User: The target is a nuclear transport factor 2 family protein from Lolliginicoccus.

Target sequence: MDTSRSANRLPELRGTGVPAVAGDDAIAVVRAFLAALERGDVEAASRGLHPEVELRIVPFRPIEGIAPVLRQLRKAASLISSMDITIHSIAANGETVLTERTHRIALLGSIELEFWMCGTFELADGSIAVWRDRFDLAEMTASMIRGVGTALSRLQIEQSPRR

Starting antibody Fv, numbered sequentially along each chain: VH: QVQLVQSGSELKKPGASVKVSCKASEYTFDDYLMNWVKQAPGQGFEWMGWIFPGTGKLTYAQGFTGRFVFSLDTSVSTAYLQISSLKAEDTATYYCANSSQNRILYWGQGTTVTVSS VL: DVVMTQTPPSLPVNPGEPASISCRSSQSPLHSRSRIYHHWYLQKPGQSPQLLIYKVSNRASGVPDRFSGSGSGTDFTLKISWVEAEDVGVYFCSQSRNGRSTFGGGTKLEIK

The predicted pose of the binder on its target:
Amino acid sequence: MDTSRSANRLPELRGTGVPAVAGDDAIAVVRAFLAALERGDVEAASRGLHPEVELRIVPFRPIEGIAPVLRQLRKAASLISSMDITIHSIAANGETVLTERTHRIALLGSIELEFWMCGTFELADGSIAVWRDRFDLAEMTASMIRGVGTALSRLQIEQSPRR
Amino acid sequence: QVQLVQSGSELKKPGASVKVSCKASEYTFDDYLMNWVKQAPGQGFEWMGWIFPGTGKLTYAQGFTGRFVFSLDTSVSTAYLQISSLKAEDTATYYCANSSQNRILYWGQGTTVTVSS
Amino acid sequence: DVVMTQTPPSLPVNPGEPASISCRSSQSPLHSRSRIYHHWYLQKPGQSPQLLIYKVSNRASGVPDRFSGSGSGTDFTLKISWVEAEDVGVYFCSQSRNGRSTFGGGTKLEIK
């Protein structure tokens, strides 16, 4: 009779019936959230967020609560014409997910921006409770200057008379 | 002024069901968690869980995952707690309470459910 | 499972005297290395609870400045610099990391 094998393989079950989130499941939650952001689907993104979510873009003050976070996401979605998110690395330690990403964003249809960043996501109750991104302010500034410059060059080309 | 107005107290027999309502006013219902909290006679507060009107997500505390059901009617800004198969140990005052930024802000007046033969 | 242990369970105080209530949590309510989700509530006789102090030391709207909160790590204190008759009731501490609340057992403040 070998009962030790079965007992050792069962998922952890608490008295409430609420199992802990496994690392692979935590990564899947974060990937789905980032994919929703990439396609501008704020409603799908909201389903990945904990109602007490904290959004922090270091070094700025955190935004606490899903309602103000969604207001910021909707505002961003109205300004962003397209977004591409490349995940270079992603790993979980329990309910904490670490990412290295590059975001490529077109603002107002013409200003192209690119940000490399590292982000930490902490899950609670199966949803993202902490969303903390850190990027280089100098690189962001340079990307914004370059994006505006490229947009202005395109306006000059489009207004050029045909020969 | 935020108001959370609960349905009246109820006397029930073991095995029956009860549905407590909590009507919210004077704030954006969809933006705040709605918590349910139990206070048995002579006891402290026991958090039962929350439901979020904005997404429909909910969580039950340990010990409240069976006979307890949270639900909403967002068209009338009302949250509900249903308790089925009532037991004598369910005798308590039940509070709804909204929360945001990781703290409870306002509590309803409480609904006393008494379960006796 | 965060357990909140409150002392004393009963606190008789003469009007005009100070009062102090202690709360110990089994785990730190620290969040994101900088935010501590520890709160105090007051339930006056015949009333529903009301928020008194949030995030350790911030007074809720309308709360007199004779109420103060302090603490760090796992140890938290509510102080009333002088007690008035309107302060009677049951005080309870809470932690609420990620919206999941647990409560202390309560301290019944009585005028003596």
């Amino acid at each position: 009779m070998d009962t030790s094998r079965s007992a050792n393989r069962l998922p952890e079950l608490r008295g409430t019936g609420v199992p802990a989130v496994a690392g692979d499941d935590a990564i899947a939650v974060v990937r789905a959230f980032l994919a929703a952001l990439e396609r501008g689907d704020v409603e799908a993104a909201s389903r990945g967020l904990h109602p007490e979510v904290e959004l922090r873009i270091v070094p700025f003050r955190p935004i606490e609560g899903i309602a103000p976070v969604l207001r910021q996401l909707r505002k961003a979605a109205s300004l962003i014409s397209s977004m591409d998110i490349t995940i270079h690395s992603i790993a979980a330690n329990g309910e904490t997910v670490l990412t290295e990403r590059t975001h490529r964003i077109a603002l107002l249809g013409s200003i192209e921006l690119e940000f490399w960043m590292c982000g930490t996501f902490e899950l609670a109750d199966g949803s993202i409770a902490v969303w903390r991104d850190r990027f280089d302010l100098a690189e962001m500034t340079a990307s914004m200057i370059r994006g505006v410059g490229t947009a202005l060059s395109r306006l000059q080309i489009e207004q050029s008379p045909r020969r | 002024q935020v108001q959370l107005v609960q349905s009246g107290s109820e006397l029930k027999k073991p095995g029956a069901s009860v549905k407590v309502s909590c009507k919210a006013s004077e704030y954006t219902f969809d933006d705040y968690l709605m918590n349910w909290v139990k206070q048995a006679p002579g006891q402290g507060f026991e958090w039962m869980g929350w439901i979020f009107p904005g997404t429909g997500k909910l969580t039950y505390a340990q010990g409240f995952t069976g006979r307890f059901v949270f639900s909403l009617d967002t068209s009338v800004s009302t949250a509900y707690l249903q308790i089925s198969s009532l037991k004598a140990e369910d005798t308590a005052t039940y509070y709804c309470a909204n929360s945001s930024q990781n703290r409870i802000l306002y509590w309803g007046q409480g609904t006393t459910v008494t379960v006796s033969s | 499972d965060v357990v909140m242990t409150q002392t004393p369970p009963s606190l008789p105080v003469n009007p005009g005297e100070p009062a102090s209530i202690s709360c110990r949590s089994s785990q730190s309510p620290l969040h994101s290395r900088s935010r501590i989700y520890h709160h105090w509530y007051l339930q006056k006789p015949g009333q529903s609870p009301q928020l008194l102090i949030y995030k350790v030391s911030n007074r809720a709207s309308g709360v007199p400045d004779r109420f103060s909160g302090s603490g760090s790590g796992t140890d938290f204190t509510l102080k009333i610099s002088w007690v008035e008759a309107e302060d009677v009731g049951v005080y309870f501490c809470s932690q609420s990391r990620n919206g999941r609340s647990t409560f202390g057992g309560g301290t019944k403040l009585e005028i003596k």

All structures and binding effects here are computed, and no binder has been made or measured.

What does heavy-chain p.Gly54Arg do in CDR-H2?

Model: Predicted binding is essentially unchanged. Glycine has no steady contact, while arginine rests against target Leu70 but nears the like charge of target Arg74. Heavy-chain Lys57 also loses its hydrogen bond to the target's Arg47 backbone, so gains and losses may cancel.

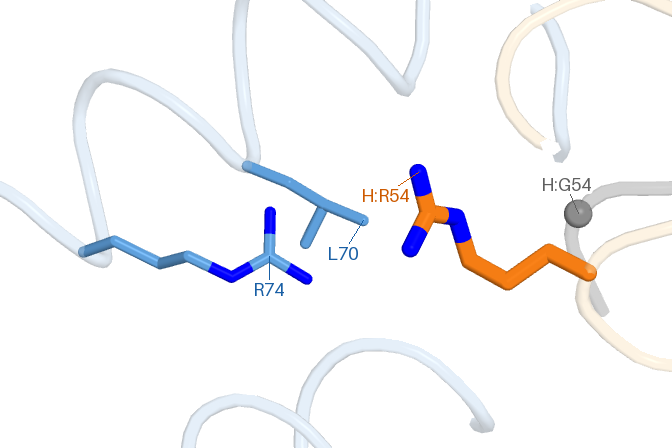
Heavy-chain p.Gly54Arg near Leu70 and Arg74, with the old residue gray, the new orange and target residues blue. These views use one predicted model apiece and draw its polar contacts as dashes; the text counts only contacts that most of the models share.

User: And light-chain p.Arg35Ser, in CDR-L1?

Model: The calculation has no real preference. A salt bridge to target Glu64 becomes a hydrogen bond. Light-chain His31 and Ser34 newly reach target Val130 and Glu54 respectively, perhaps compensating.

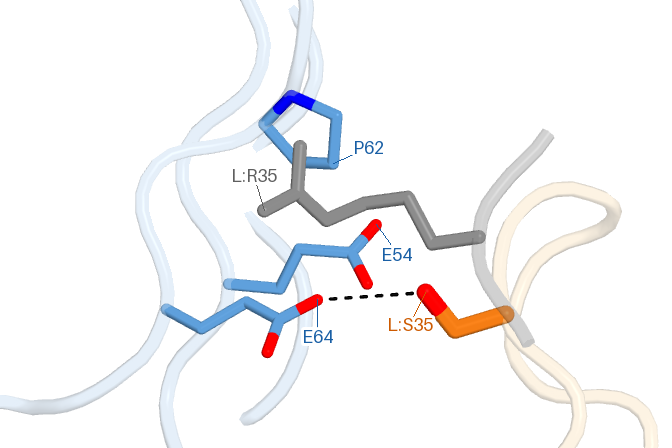
Light-chain p.Arg35Ser with target Glu54, Pro62 and Glu64.

User: What about light-chain p.Ser32Asn, in the same loop?

Model: It is level with the parent sequence by the score. Asparagine retains serine's hydrogen bond to target Glu54, adds one to Arg132 and packs against Glu54 and Val130, without evident benefit.

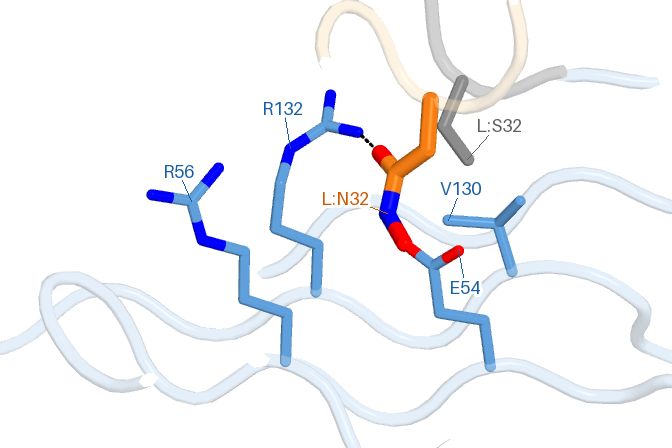
Light-chain p.Ser32Asn with target Glu54, Val130 and Arg132.

User: And light-chain p.Ser32Arg?

Model: Predicted binding is improved, and this candidate becomes the parent sequence. The contacts do not explain why: the pose shifts, arginine gives up the Glu54 bond without finding a steady partner, and heavy-chain Gln101 leaves target Glu64.

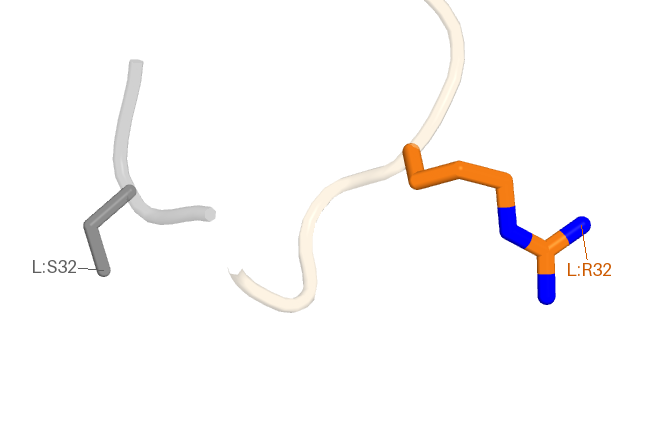
Light-chain p.Ser32Arg, with the old binder overlaid on the new pose and no target residue close enough to draw.

User: How does heavy-chain p.Phe52Asn fare, in CDR-H2?

Model: It is strongly disfavored by the calculation. Phenylalanine lies against target Pro51 and Ile66, whereas the variant cannot be placed reliably. A small polar amide is probably a poor substitute on this hydrophobic patch.

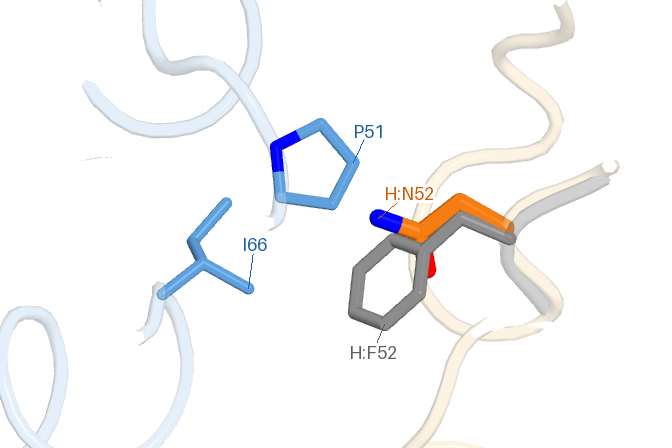
Heavy-chain p.Phe52Asn, overlaid on the earlier pose, with target Pro51 and Ile66.

User: What about heavy-chain p.Asn102Asp / light-chain p.Lys55Arg, in CDR-H3 and CDR-L2?

Model: This candidate is far inferior by the score, and its placement is uncertain. In the parent sequence, Asn102 packs against target Glu52 and bonds to it through its own backbone, while Lys55 forms a salt bridge with target Glu64. Aspartate might repel Glu52, or arginine might fit poorly, but neither swap is isolated.

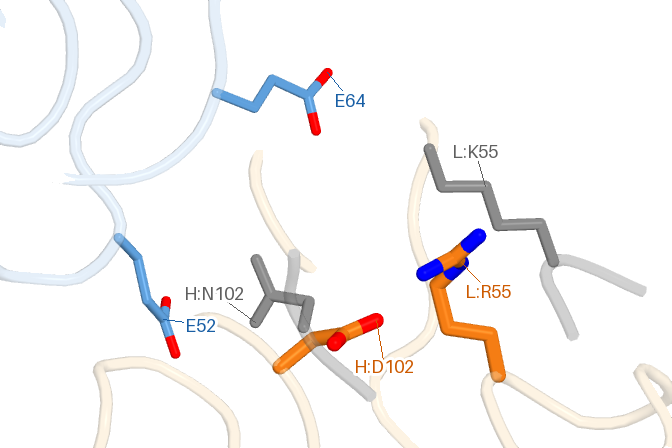
Heavy-chain p.Asn102Asp / light-chain p.Lys55Arg with target Glu52 and Glu64.

User: What happens with heavy-chain p.Asp31Gly, in CDR-H1?

Model: Predicted binding stays about the same, so the parent sequence stands. Glycine loses aspartate's contact with target Ala67, which apparently contributes little.

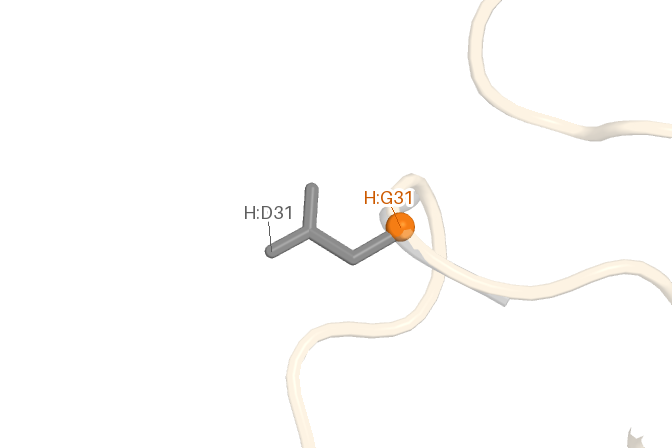
Heavy-chain p.Asp31Gly, with the old binder overlaid on the new pose and no target residue close enough to draw.

User: And heavy-chain p.Lys57Tyr / light-chain p.Tyr37Arg, in CDR-H2 and CDR-L1?

Model: The calculation disfavors the pair. Tyr57 keeps lysine's packing and hydrogen bond at target Arg47 but loses the bond to Ser127. Arg37 replaces a glancing contact with target Glu64 by salt bridges to Glu54 and Glu64. Those bridges do not rescue the candidate, and either swap could be responsible.

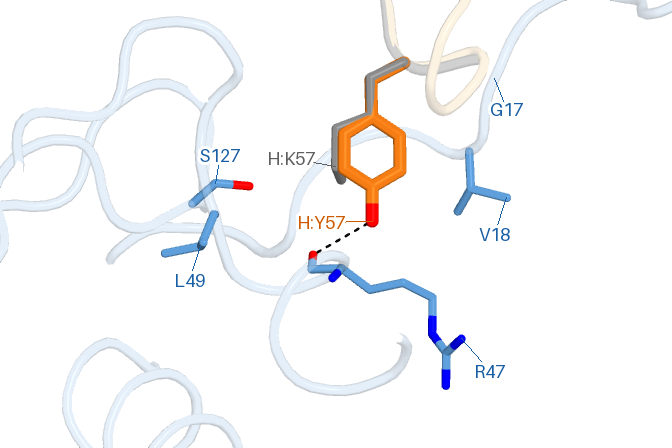
Heavy-chain p.Lys57Tyr with target Arg47, Leu49 and Ser127, the old binder overlaid on the new pose.

User: What about heavy-chain p.Asp31Ile/p.Lys57Tyr?

Model: Predicted binding is reduced. Isoleucine touches target Ala67 as aspartate does. Tyrosine still bonds to the target's Arg47 backbone, but loses the packing there and the Ser127 bond. Both pairs containing Tyr57 fall behind, which casts suspicion on it, although it never appears alone.

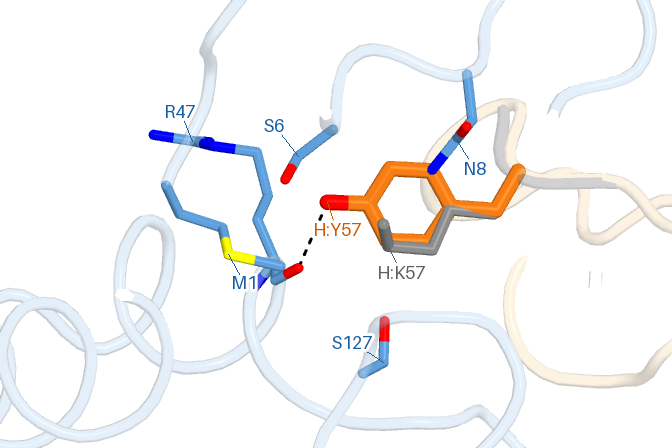
Heavy-chain p.Lys57Tyr with target residues including Arg47 and Ser127, the old binder overlaid on the new pose.

User: How does heavy-chain p.Ser100Arg do, in CDR-H3?

Model: It is superior by the score and is carried forward. Both serine and arginine only graze target Glu52, so the benefit seems indirect. In the shifted pose, the backbones of light-chain Arg32, Arg33 and Ser34 gain hydrogen bonds to target Arg132, Arg56 and Glu122 respectively, all on strands. Heavy-chain Lys57 stops packing against target Arg47.

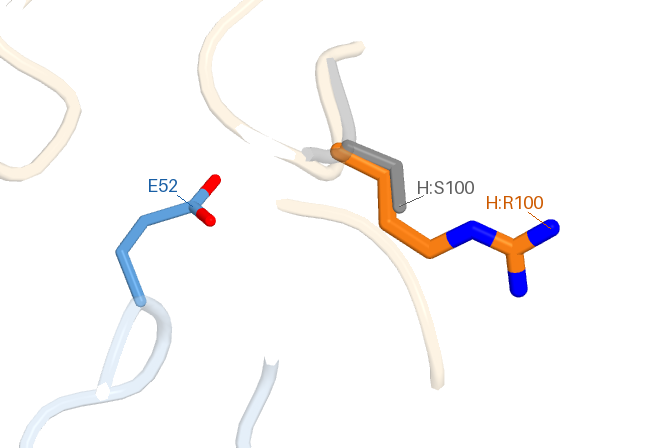
Heavy-chain p.Ser100Arg with target Glu52, the old binder overlaid on the new pose.

User: And light-chain p.Arg97Asn, in CDR-L3?

Model: The calculation rates it alongside the parent sequence, which stays. Neither residue holds a steady target contact. Elsewhere, light-chain Arg32 gains a salt bridge to target Glu122, while light-chain Arg33 trades target Arg56, Thr96 and Glu122 for the Glu52 backbone, apparently an even exchange.

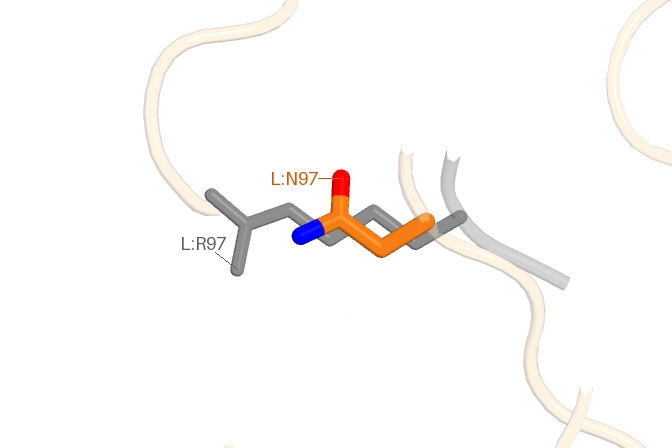
Light-chain p.Arg97Asn, with no target residue close enough to draw.

User: What does heavy-chain p.Leu58Ile do, in CDR-H2?

Model: Predicted binding is practically unchanged, and the swap is not kept. Neither isomer engages the target steadily. Among the shifts elsewhere, light-chain Asn98 gains a hydrogen bond to target His50 and heavy-chain Thr59 loses one to target Asp125.

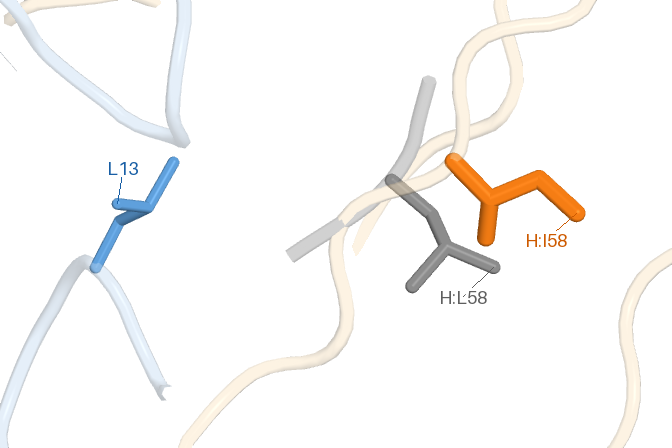
Heavy-chain p.Leu58Ile with target Leu13.

User: What about heavy-chain p.Thr55Asp/p.Gln101Glu, in CDR-H2 and CDR-H3?

Model: The pair is favored by the calculation and joins the parent sequence. Position 55 still only brushes target Ile66, and position 101 keeps its backbone bond to target Glu52. Heavy-chain Lys57 exchanges target Ser127 for the backbones of Ser46 and Leu49, and light-chain Asn98 bonds to target His50. These bonds may explain the gain, but neither swap can be credited alone.

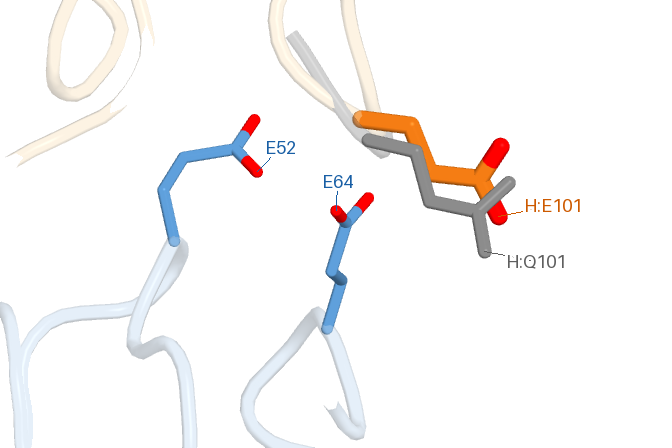
Heavy-chain p.Gln101Glu with target Glu52 and Glu64.

User: And heavy-chain p.Leu33Val, in CDR-H1?

Model: It is inferior by the score. Leucine packs against target Pro51 and Glu52, which the shorter valine scarcely reaches, probably loosening the fit. The shifted pose also brings heavy-chain Glu101 near the like-charged target Glu64 and costs light-chain Arg33 its contacts with target Arg56 and Glu122.

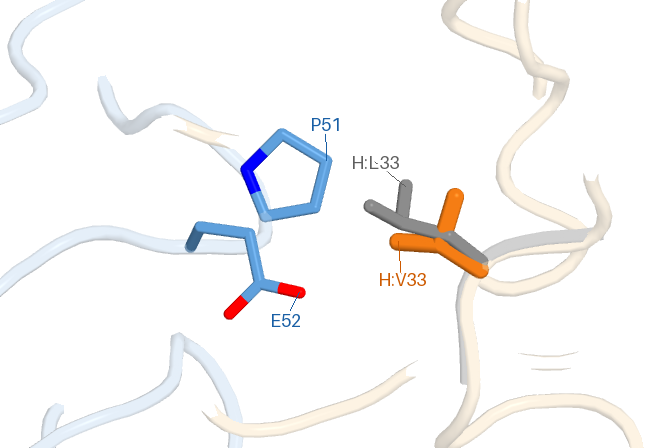
Heavy-chain p.Leu33Val with target Pro51 and Glu52, the old binder overlaid on the new pose.

User: Which design is best overall, and what does this target want?

Model: The best combines light-chain p.Ser32Arg with heavy-chain p.Thr55Asp/p.Ser100Arg/p.Gln101Glu. It is far superior to the start by the score, and its interface is confidently modelled.

Its sequence: VH: QVQLVQSGSELKKPGASVKVSCKASEYTFDDYLMNWVKQAPGQGFEWMGWIFPGDGKLTYAQGFTGRFVFSLDTSVSTAYLQISSLKAEDTATYYCANSRENRILYWGQGTTVTVSS VL: DVVMTQTPPSLPVNPGEPASISCRSSQSPLHRRSRIYHHWYLQKPGQSPQLLIYKVSNRASGVPDRFSGSGSGTDFTLKISWVEAEDVGVYFCSQSRNGRSTFGGGTKLEIK

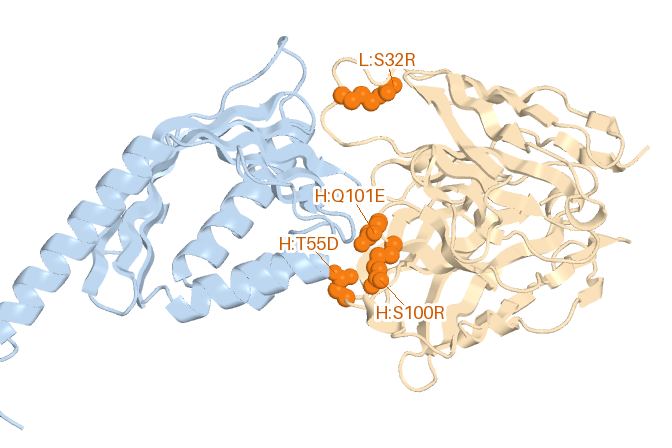
The final complex, with the target pale blue, the binder pale orange and side chains that differ from the start as orange spheres.

The predictions favor large hydrophobic side chains around the target's His50–Glu52 loop: heavy-chain Leu33, Trp50 and Phe52, the last also covering target Ile66. They appear to favor lysine at heavy-chain 57, whose amine suits the backbone oxygens of target Ser46, Arg47 and Leu49.

Polar contacts complete the modelled interface. The backbones of heavy-chain Glu101 and Asn102 hold target Glu52, and those of light-chain Arg33, Ser34 and Asn98 hold target Arg56, Glu122 and His50. Target Asp125 meets heavy-chain Thr59 and light-chain Arg100, while target Glu64 meets light-chain Arg35 and Tyr37. Arginine is favored at light-chain 32 and heavy-chain 100 despite little direct contact.

The predictions argue against shortening heavy-chain Leu33 or making Phe52 small and polar. Heavy-chain Tyr57 and Asp102 are also suspect, though each appears only in paired swaps. Extra hydrogen bonds or salt bridges alone do not ensure better predicted binding.